Client: The target is bacterial 7,8-dihydropterin-6-yl-methyl-4-(beta-D-ribofuranosyl)aminobenzene 5'-phosphate synthase.

Target sequence: MGYTITTLVENCVYGRKLQAEHGLSLYIEASGYRLLFDTGASDLFIRNARLLHIDLQTVDYLILSHGHSDHTGGLRYFLELNSRATVVCKREVFSPKFKDDRENGIKHTQTFEISRFRFIDDQTELVPGVFLFPSFEIVDQEDTHFERFWVQQEEGRKIPDTFQDELAVALVDSKGLNVLSACSHRGITNILRTIQEAFPGLSCNLVLGGFHIHNAEEQKYRVIASYLRNFLPLQIGVCHCTGVDKYAFFYRDFGERIFYNYTGRIIQTDLKNNI

Starting minibinder sequence: DDDLDFSKNYKYLAQIKYEKDDRYYGDLAPAKSDDDLKKLVKVAKKIAKDNDVDIVLEVANLEKKVYDGGVEVIIKKGKFSDDELKDLLRELNR

Predicted starting complex, target first:
């Protein structure tokens, strides 16, 4: 009753004839369903999927974590390739977004058929055992990653982005919670707290994704590490916006629980990935 | 059997980053020792020279007991002196 998670795109490759880019895309096999979590920054996820013998035409749902271009850049290519999947996200992913003065939101939105999209506002069981979390209370303010990001309101005004578009995934199996969070702009601690409260009797098997602390000050790491010492996932997979610098911190503090989730890595949630 | 287990045998984890012909390269490269890191730097210098690119090399020390960040260096046009390598190793082990 486990799930399989295959990394189609991440910032790094190791030892395979795959390519990397600044972005993230995860392919998930769950309860007989085929899911995609983000698309990377380009059509690279399609090319890597071919090399990994994954047929993206068979994907049932594409889940968007938030509206940044390094997660949605493949969306137009996916929609051309796959005529059956529903794209599931928050409506706010379509608000124009910026990092400093540079656009970093979803491109080519006027070409998308709205009927391909399902917008969610509340906790949703998408398929058996797969839960989408579209809302997070910010308890640990220090674990927020909003600096230099802006979102454009309908009237055209840019305001600081607090990532009202952000969505995380919980996969529930016999080992408990497996949490996927692409960039954790609202904070991995805040995300985990929300999910824990929804499943108070479950232990955590896996936390996987980016924590947005590459090059961050030590205090940003310490807030996360302090939370994780109590939450204590069996496995922690870091990638993307976490950085190799902070991977080393997690390695020192959590030992064998930590792994780097590079492009092409395959995780089976009912197996140990670091042994 | 090509999977990498960073937790068992490695002193350093490096990321070698460059762009060539509109392609991004972001290779992970572990090293078991200072000598292996020196060999990795030689490989990065050769890549930079052969492809006429600058390389951004970010290295983290997996054995260090303090919360220092990674060290980032730029290998411009394949040049990275022995003194620069000594400085890199000193900073990684400070």
């Amino acid at each position: 009753m486990g799930y399989t998670i295959t990394t189609l795109v991440e910032n790094c490759v190791y030892g395979r004839k795959l390519q990397a880019e600044h972005g993230l895309s995860l392919y998930i096999e769950a309860s007989g369903y085929r899911l995609l979590f983000d698309t990377g920054a380009s059509d690279l996820f399609i090319r890597n999927a071919r090399l990994l013998h994954i047929d993206l035409q068979t994907v049932d749902y594409l889940i968007l974590s938030h509206g940044h271009s390094d997660h949605t850049g493949g969306l137009r290519y996916f929609l051309e390739l796959n005529s059956r999947a529903t794209v599931v996200c928050k409506r706010e992913v379509f608000s124009p977004k910026f990092k400093d003065d540079r656009e970093n939101g979803i491109k080519h939105t006027q070409t998308f058929e709205i009927s391909r999209f399902r917008f969610i506002d509340d906790q949703t069981e998408l398929v058996p055992g797969v839960f989408l979390f579209p809302s997070f209370e910010i308890v640990d303010q220090e674990d927020t990653h909003f600096e230099r990001f802006w979102v454009q309101q309908e009237e055209g005004r840019k305001i600081p982005d607090t990532f009202q578009d952000e969505l995380a995934v919980a996969l529930v199996d016999s080992k408990g919670l497996n949490v996927l969070s692409a960039c954790s702009h609202r904070g991995i601690t805040n995300i985990l707290r929300t999910i824990q409260e929804a499943f108070p009797g479950l232990s955590c098997n896996l936390v996987l994704g980016g924590f947005h602390i590459h090059n961050a000050e030590e205090q940003k790491y310490r807030v996360i590490a302090s939370y994780l010492r109590n939450f204590l996932p069996l496995q922690i997979g870091v990638c993307h916006c976490t950085g190799v610098d902070k991977y080393a911190f997690f390695y020192r503090d959590f030992g064998e629980r930590i792994f780097y989730n590079y492009t092409g890595r395959i995780i089976q949630t009912d197996l140990k990935n670091n042994i | 059997d090509d999977d990498l287990d960073f937790s068992k045998n490695y002193k350093y984890l490096a990321q070698i980053k460059y762009e060539k012909d509109d392609r991004y390269y972001g290779d992970l490269a572990p090293a078991k020792s200072d000598d292996d890191l020196k060999k990795l730097v030689k490989v990065a210098k050769k890549i930079a020279k052969d492809n006429d690119v600058d390389i951004v090399l970010e290295v983290a020390n997996l054995e260090k007991k303090v919360y220092d960040g990674g060290v980032e260096v730029i290998i411009k046009k394949g040049k990275f002196s022995d003194d620069e390598l000594k400085d890199l190793l000193r900073e990684l082990n400070r």

Consultant: All structures and effects on binding discussed here are computed predictions, not measurements.

Client: The first trial is E58Y, in the binder's third strand. What happens?

Consultant: Predicted binding is reduced. Binder Glu58 hydrogen-bonds to target His214 and rests against that residue and Val244, although it lies near the target's similarly charged Asp245. Tyrosine removes that repulsion and contacts Val244 and Asp245, but loses His214. The histidine interaction appears to be worth more than the charge relief.

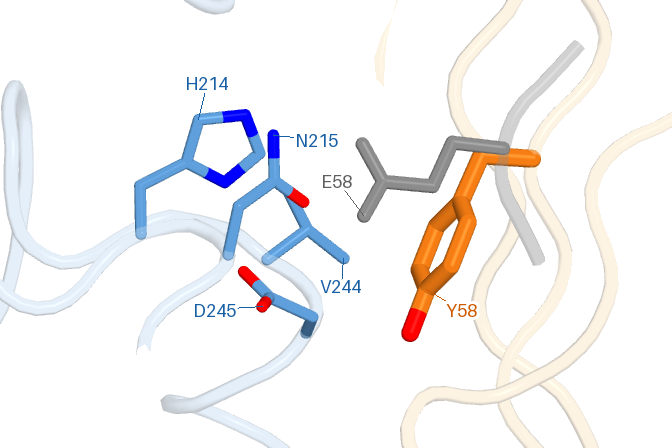
E58Y, with the old side chain in gray, the new one in orange, and target His214, Asn215, Val244 and Asp245 in blue. Only one of the repeated predictions is pictured each time, with dashes for its possible hydrogen bonds; some don't hold up in repeat predictions, and the text doesn't count them.

Client: What about L28Y, in the second strand?

Consultant: It greatly reduces predicted binding. Binder Leu28 nestles against target Cys12, Tyr14, Tyr260 and Tyr262, while its backbone pairs with target Val13. Tyrosine keeps these partners, but the binder shifts position. A plausible reading is that the larger, more polar ring cannot fit here without displacing the binder.

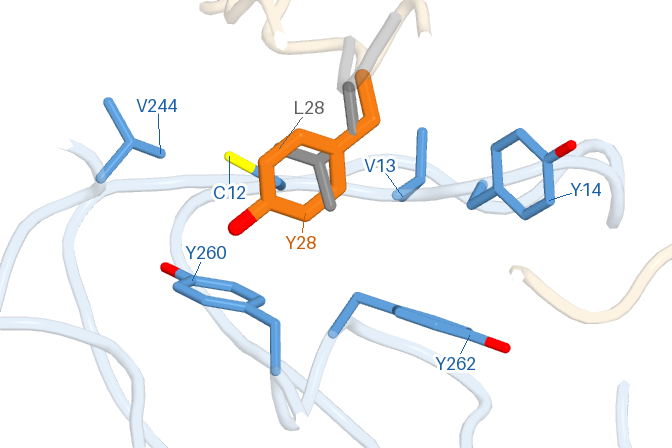
L28Y among target Cys12, Val13, Tyr14, Val244, Tyr260 and Tyr262.

Client: How does the loop replacement G69A fare?

Consultant: Predicted binding is reduced. Binder Gly69 only grazes target Asp245 and Phe249, and alanine retains just the light touch on Phe249. Elsewhere, binder Arg23 comes near target Arg47, another positive charge. The local contacts explain little, though the loop may need glycine's backbone freedom.

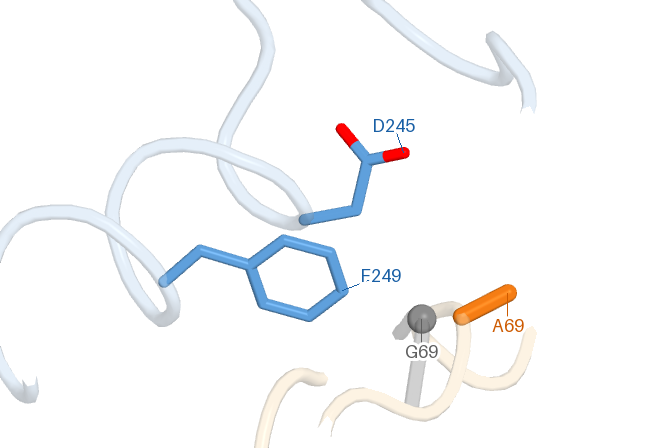
G69A beside target Asp245 and Phe249.

Client: And P30L, in the second strand?

Consultant: This also reduces predicted binding. The ring of binder Pro30 lies against target Tyr14, whereas leucine finds no lasting partner. Proline often sits well on aromatic rings, and a longer hydrophobic side chain apparently cannot reproduce that fit.

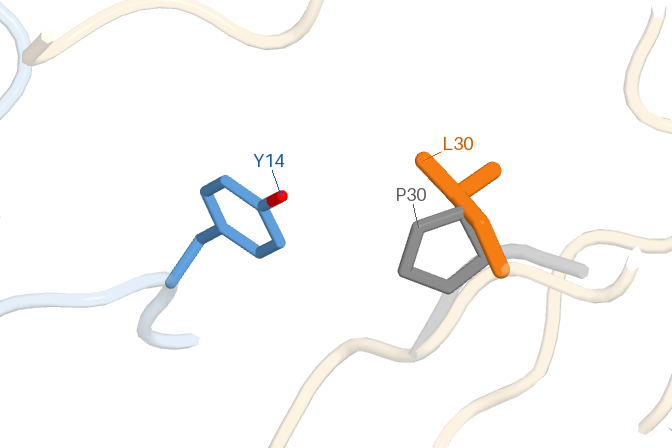
P30L beside target Tyr14.

Client: What does G26T do in the same strand?

Consultant: Predicted binding is sharply reduced. Binder Gly26 makes a backbone-to-backbone hydrogen bond with target Val13. Threonine loses it, instead bonding to the backbone of target Asn11 and contacting Cys12 and Ala20. Binder Tyr24 also leaves Ala20, and binder Arg23 approaches target Arg47. Having no side chain probably lets glycine bring the backbones close enough to pair.

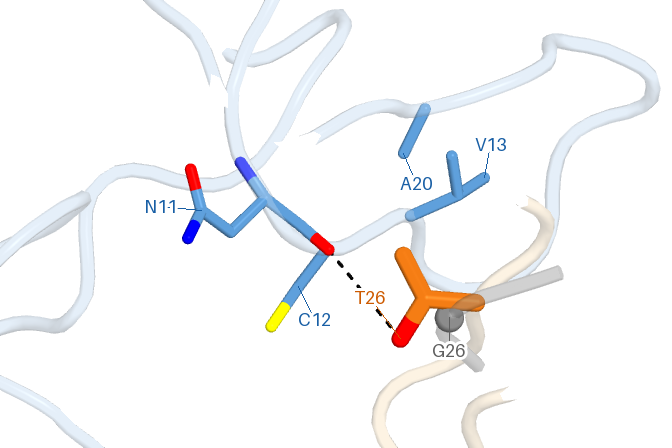
G26T with target Asn11, Cys12, Val13 and Ala20.

Client: What comes of D27Y, at the neighboring position?

Consultant: Predicted binding is improved. Binder Asp27 hardly reaches target Val13, but tyrosine packs against it, and binder Gln15 gains contact with target Val244. An aromatic ring likely suits valine's nonpolar surface better than a charged carboxylate does. The D27Y design becomes the current lead.

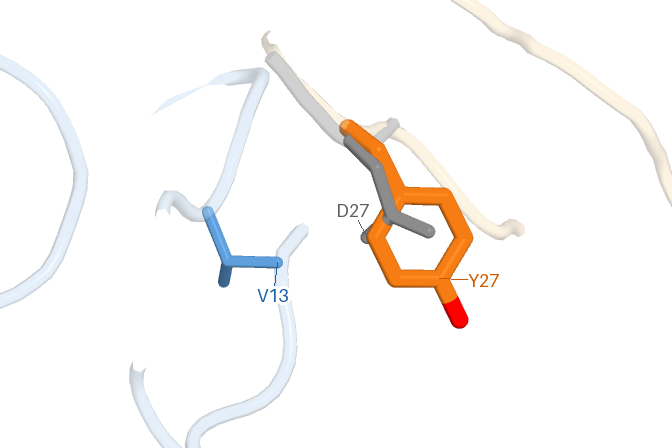
D27Y beside target Val13.

Client: With that carried forward, how does E58Q do?

Consultant: It reduces predicted binding. Glutamine is about the size of glutamate and has no charge to repel target Asp245, yet it loses the hydrogen bond to target His214 and only brushes His214, Asn215 and Val244. Binder Tyr67 also loses contact with target Glu218 and Tyr221. Together with E58Y, this suggests that the carboxylate's bond to histidine matters.

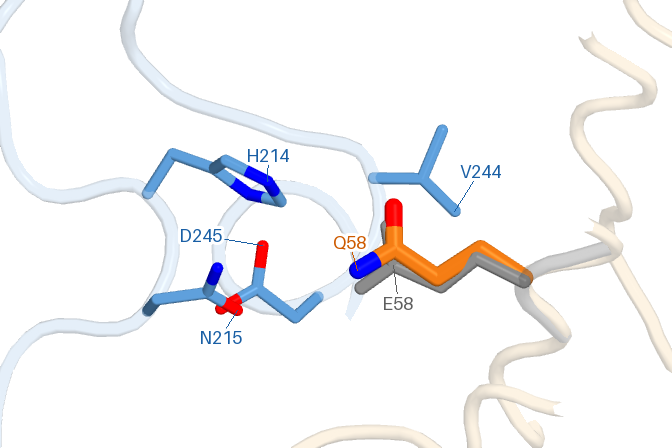
E58Q with target His214, Asn215, Val244 and Asp245.

Client: What is the effect of K64N, in a binder loop?

Consultant: Predicted binding is essentially unchanged. Binder Lys64 hydrogen-bonds to target Arg252 through its backbone, and asparagine does the same. That probably explains why the side chain makes little difference. The current lead keeps lysine.

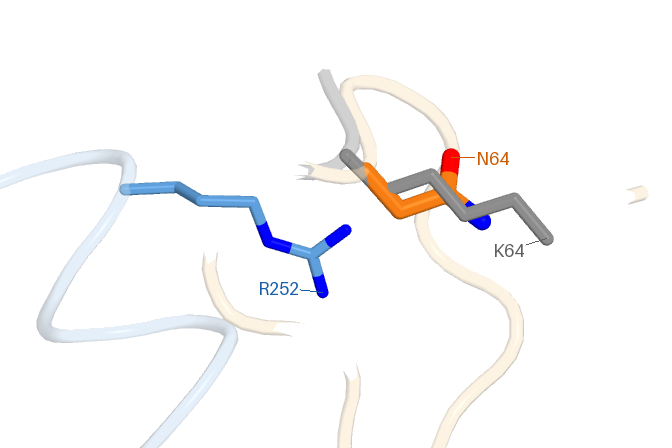
K64N beside target Arg252.

Client: And D5N, in the binder's N-terminal loop?

Consultant: It leaves predicted binding about the same. Binder Asp5 has only glancing contact with target Tyr247 and Ile258, and asparagine has no consistent contact. There seems to be little to lose here in this design, and the replacement is not adopted.

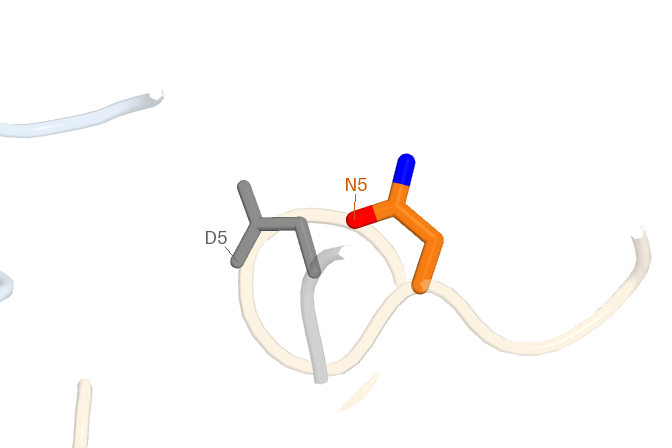
D5N, with the old binder laid onto the new pose and no target residue close enough to draw.

Client: How about Y10E, also in a loop?

Consultant: Predicted binding is again roughly unchanged. Binder Tyr10 skims target Tyr14, while glutamate has no steady partner. Elsewhere, binder Lys8 gains a salt bridge to target Glu256, but binder Ser7 loses its packing against target Tyr251 and binder Val66 its backbone bond to target Arg252. These changes may offset one another. Tyr10 stays.

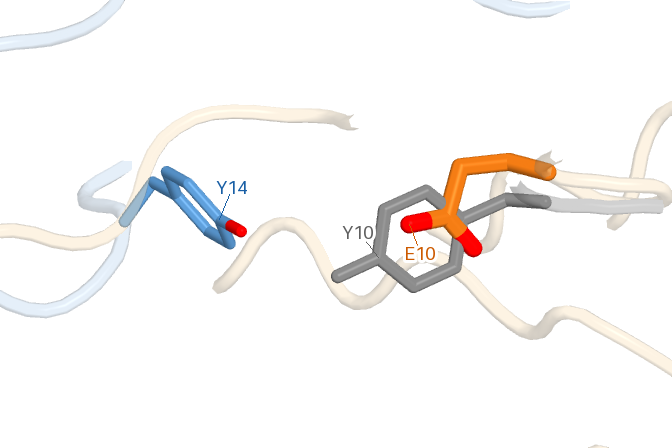
Y10E beside target Tyr14.

Client: What happens with S7T, in the N-terminal loop?

Consultant: This replacement improves predicted binding. Binder Ser7 rests against target Tyr251, whereas threonine both hydrogen-bonds to and packs against target Tyr247. Binder Leu4 also gains contact with target Phe259 and Arg265, including a backbone hydrogen bond to the arginine. Threonine keeps a hydroxyl and adds a methyl group, which may help seat the whole loop. The current lead is now S7T/D27Y.

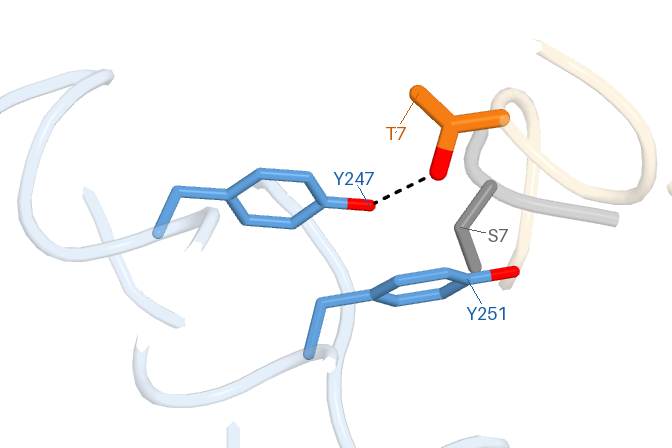
S7T with target Tyr247 and Tyr251.

Client: What if that position changes again, with T7H?

Consultant: Predicted binding is reduced. Histidine preserves the hydrogen bond to target Tyr247 but not the packing. Binder Asp5 loses the hydrogen bond and packing it has with target Tyr251 in the current lead, and binder Phe6 leaves target Tyr260. A new contact between binder Lys8 and target Glu256 apparently does not compensate. Threonine's compact, branched shape seems to matter beyond its hydrogen bond.

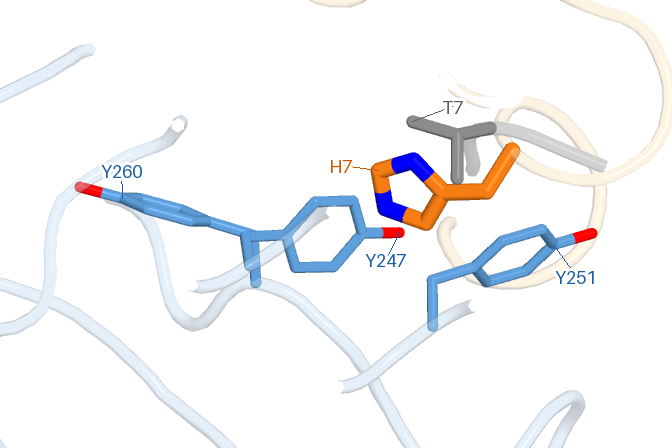
T7H with target Tyr247, Tyr251 and Tyr260.

Client: How does E58Q fare on the S7T/D27Y design?

Consultant: Here too it reduces predicted binding. The hydrogen bond to target His214 disappears, leaving glutamine in only faint contact with His214, Asn215, Val244 and Asp245. Binder Leu62 gains packing against target Tyr251, evidently not enough. The same outcome in both backgrounds strengthens the case for glutamate.

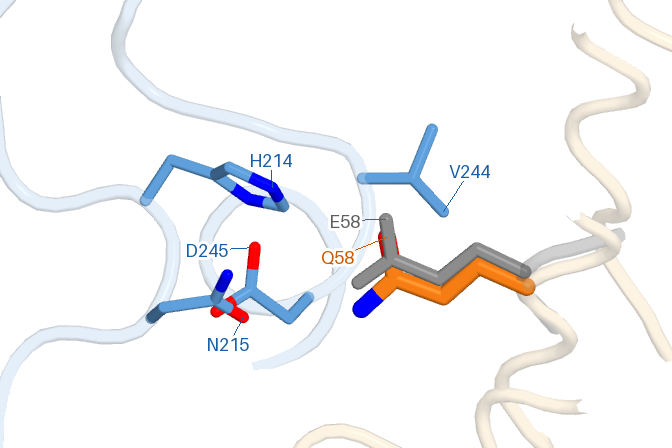
E58Q near target His214, Asn215, Val244 and Asp245.

Client: And F6A, back in the N-terminal loop?

Consultant: Predicted binding is reduced. Binder Phe6 sits among target Tyr14, Tyr260 and Tyr262. Alanine lies instead against target Tyr251 and Gly255, with a backbone hydrogen bond to Tyr251. Binder Leu4 trades its packing on target Phe259 and Arg265 for Tyr14, and binder Asp5 loses its bond to Tyr251, which binder Leu62 now contacts. The phenyl ring probably anchors the loop in the tyrosine cluster.

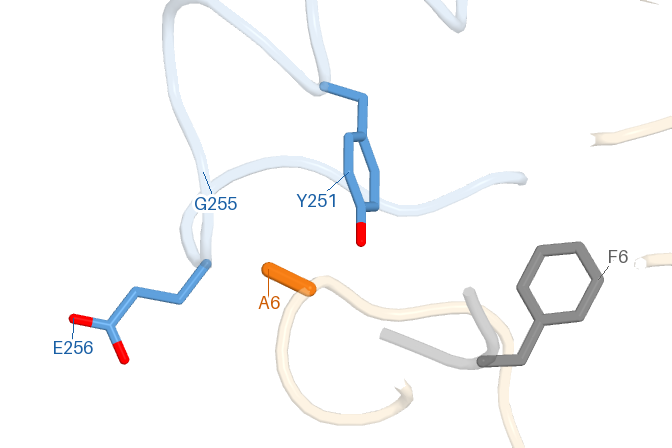
F6A, with the old binder laid onto the new pose, near target Tyr251, Gly255 and Glu256.

Client: Which design is best overall?

Consultant: It is S7T/D27Y. Its predicted binding is greatly improved over the starting design, and its interface is modelled with confidence.

Final sequence: DDDLDFTKNYKYLAQIKYEKDDRYYGYLAPAKSDDDLKKLVKVAKKIAKDNDVDIVLEVANLEKKVYDGGVEVIIKKGKFSDDELKDLLRELNR

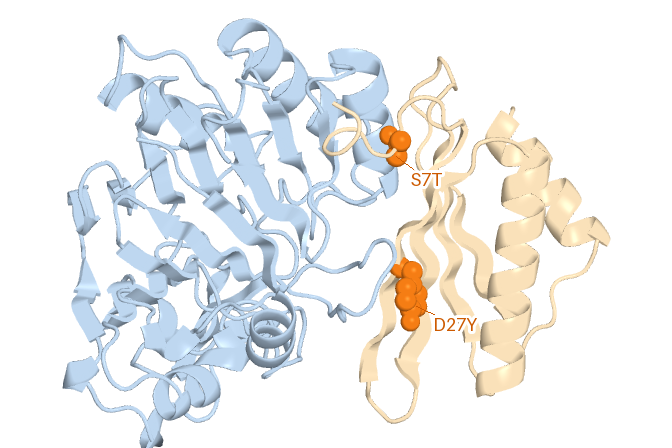
The final complex, with the target in pale blue, the binder in pale orange and the S7T/D27Y side chains as orange spheres.

Client: So what does this target want from a binder?

Consultant: The predictions favor a second strand that pairs closely with target Val13 through the backbones of binder Gly26 and Leu28. Along that strand, they favor no side chain at 26, an aromatic ring at 27 to cover Val13, leucine at 28 against the target's tyrosines, and proline at 30 against target Tyr14. In the binder's N-terminal loop, they favor aromatic Phe6 for the tyrosine cluster and Thr7 for both packing and hydrogen bonding with target Tyr247. Binder Glu58 is preferred opposite target His214, despite the nearby negative charge.

Binder Leu4, Leu13, Tyr24, Leu62 and Tyr67 supply further nonpolar and aromatic contacts in the model, although no trial replaces them. D5N, Y10E and K64N are tolerated in the background where they are tried.

The predictions argue most strongly against threonine at binder position 26 and tyrosine at 28. They also disfavor alanine at 6 or 69, histidine at 7, leucine at 30, and giving up the hydrogen bond at 58 to remove a charge.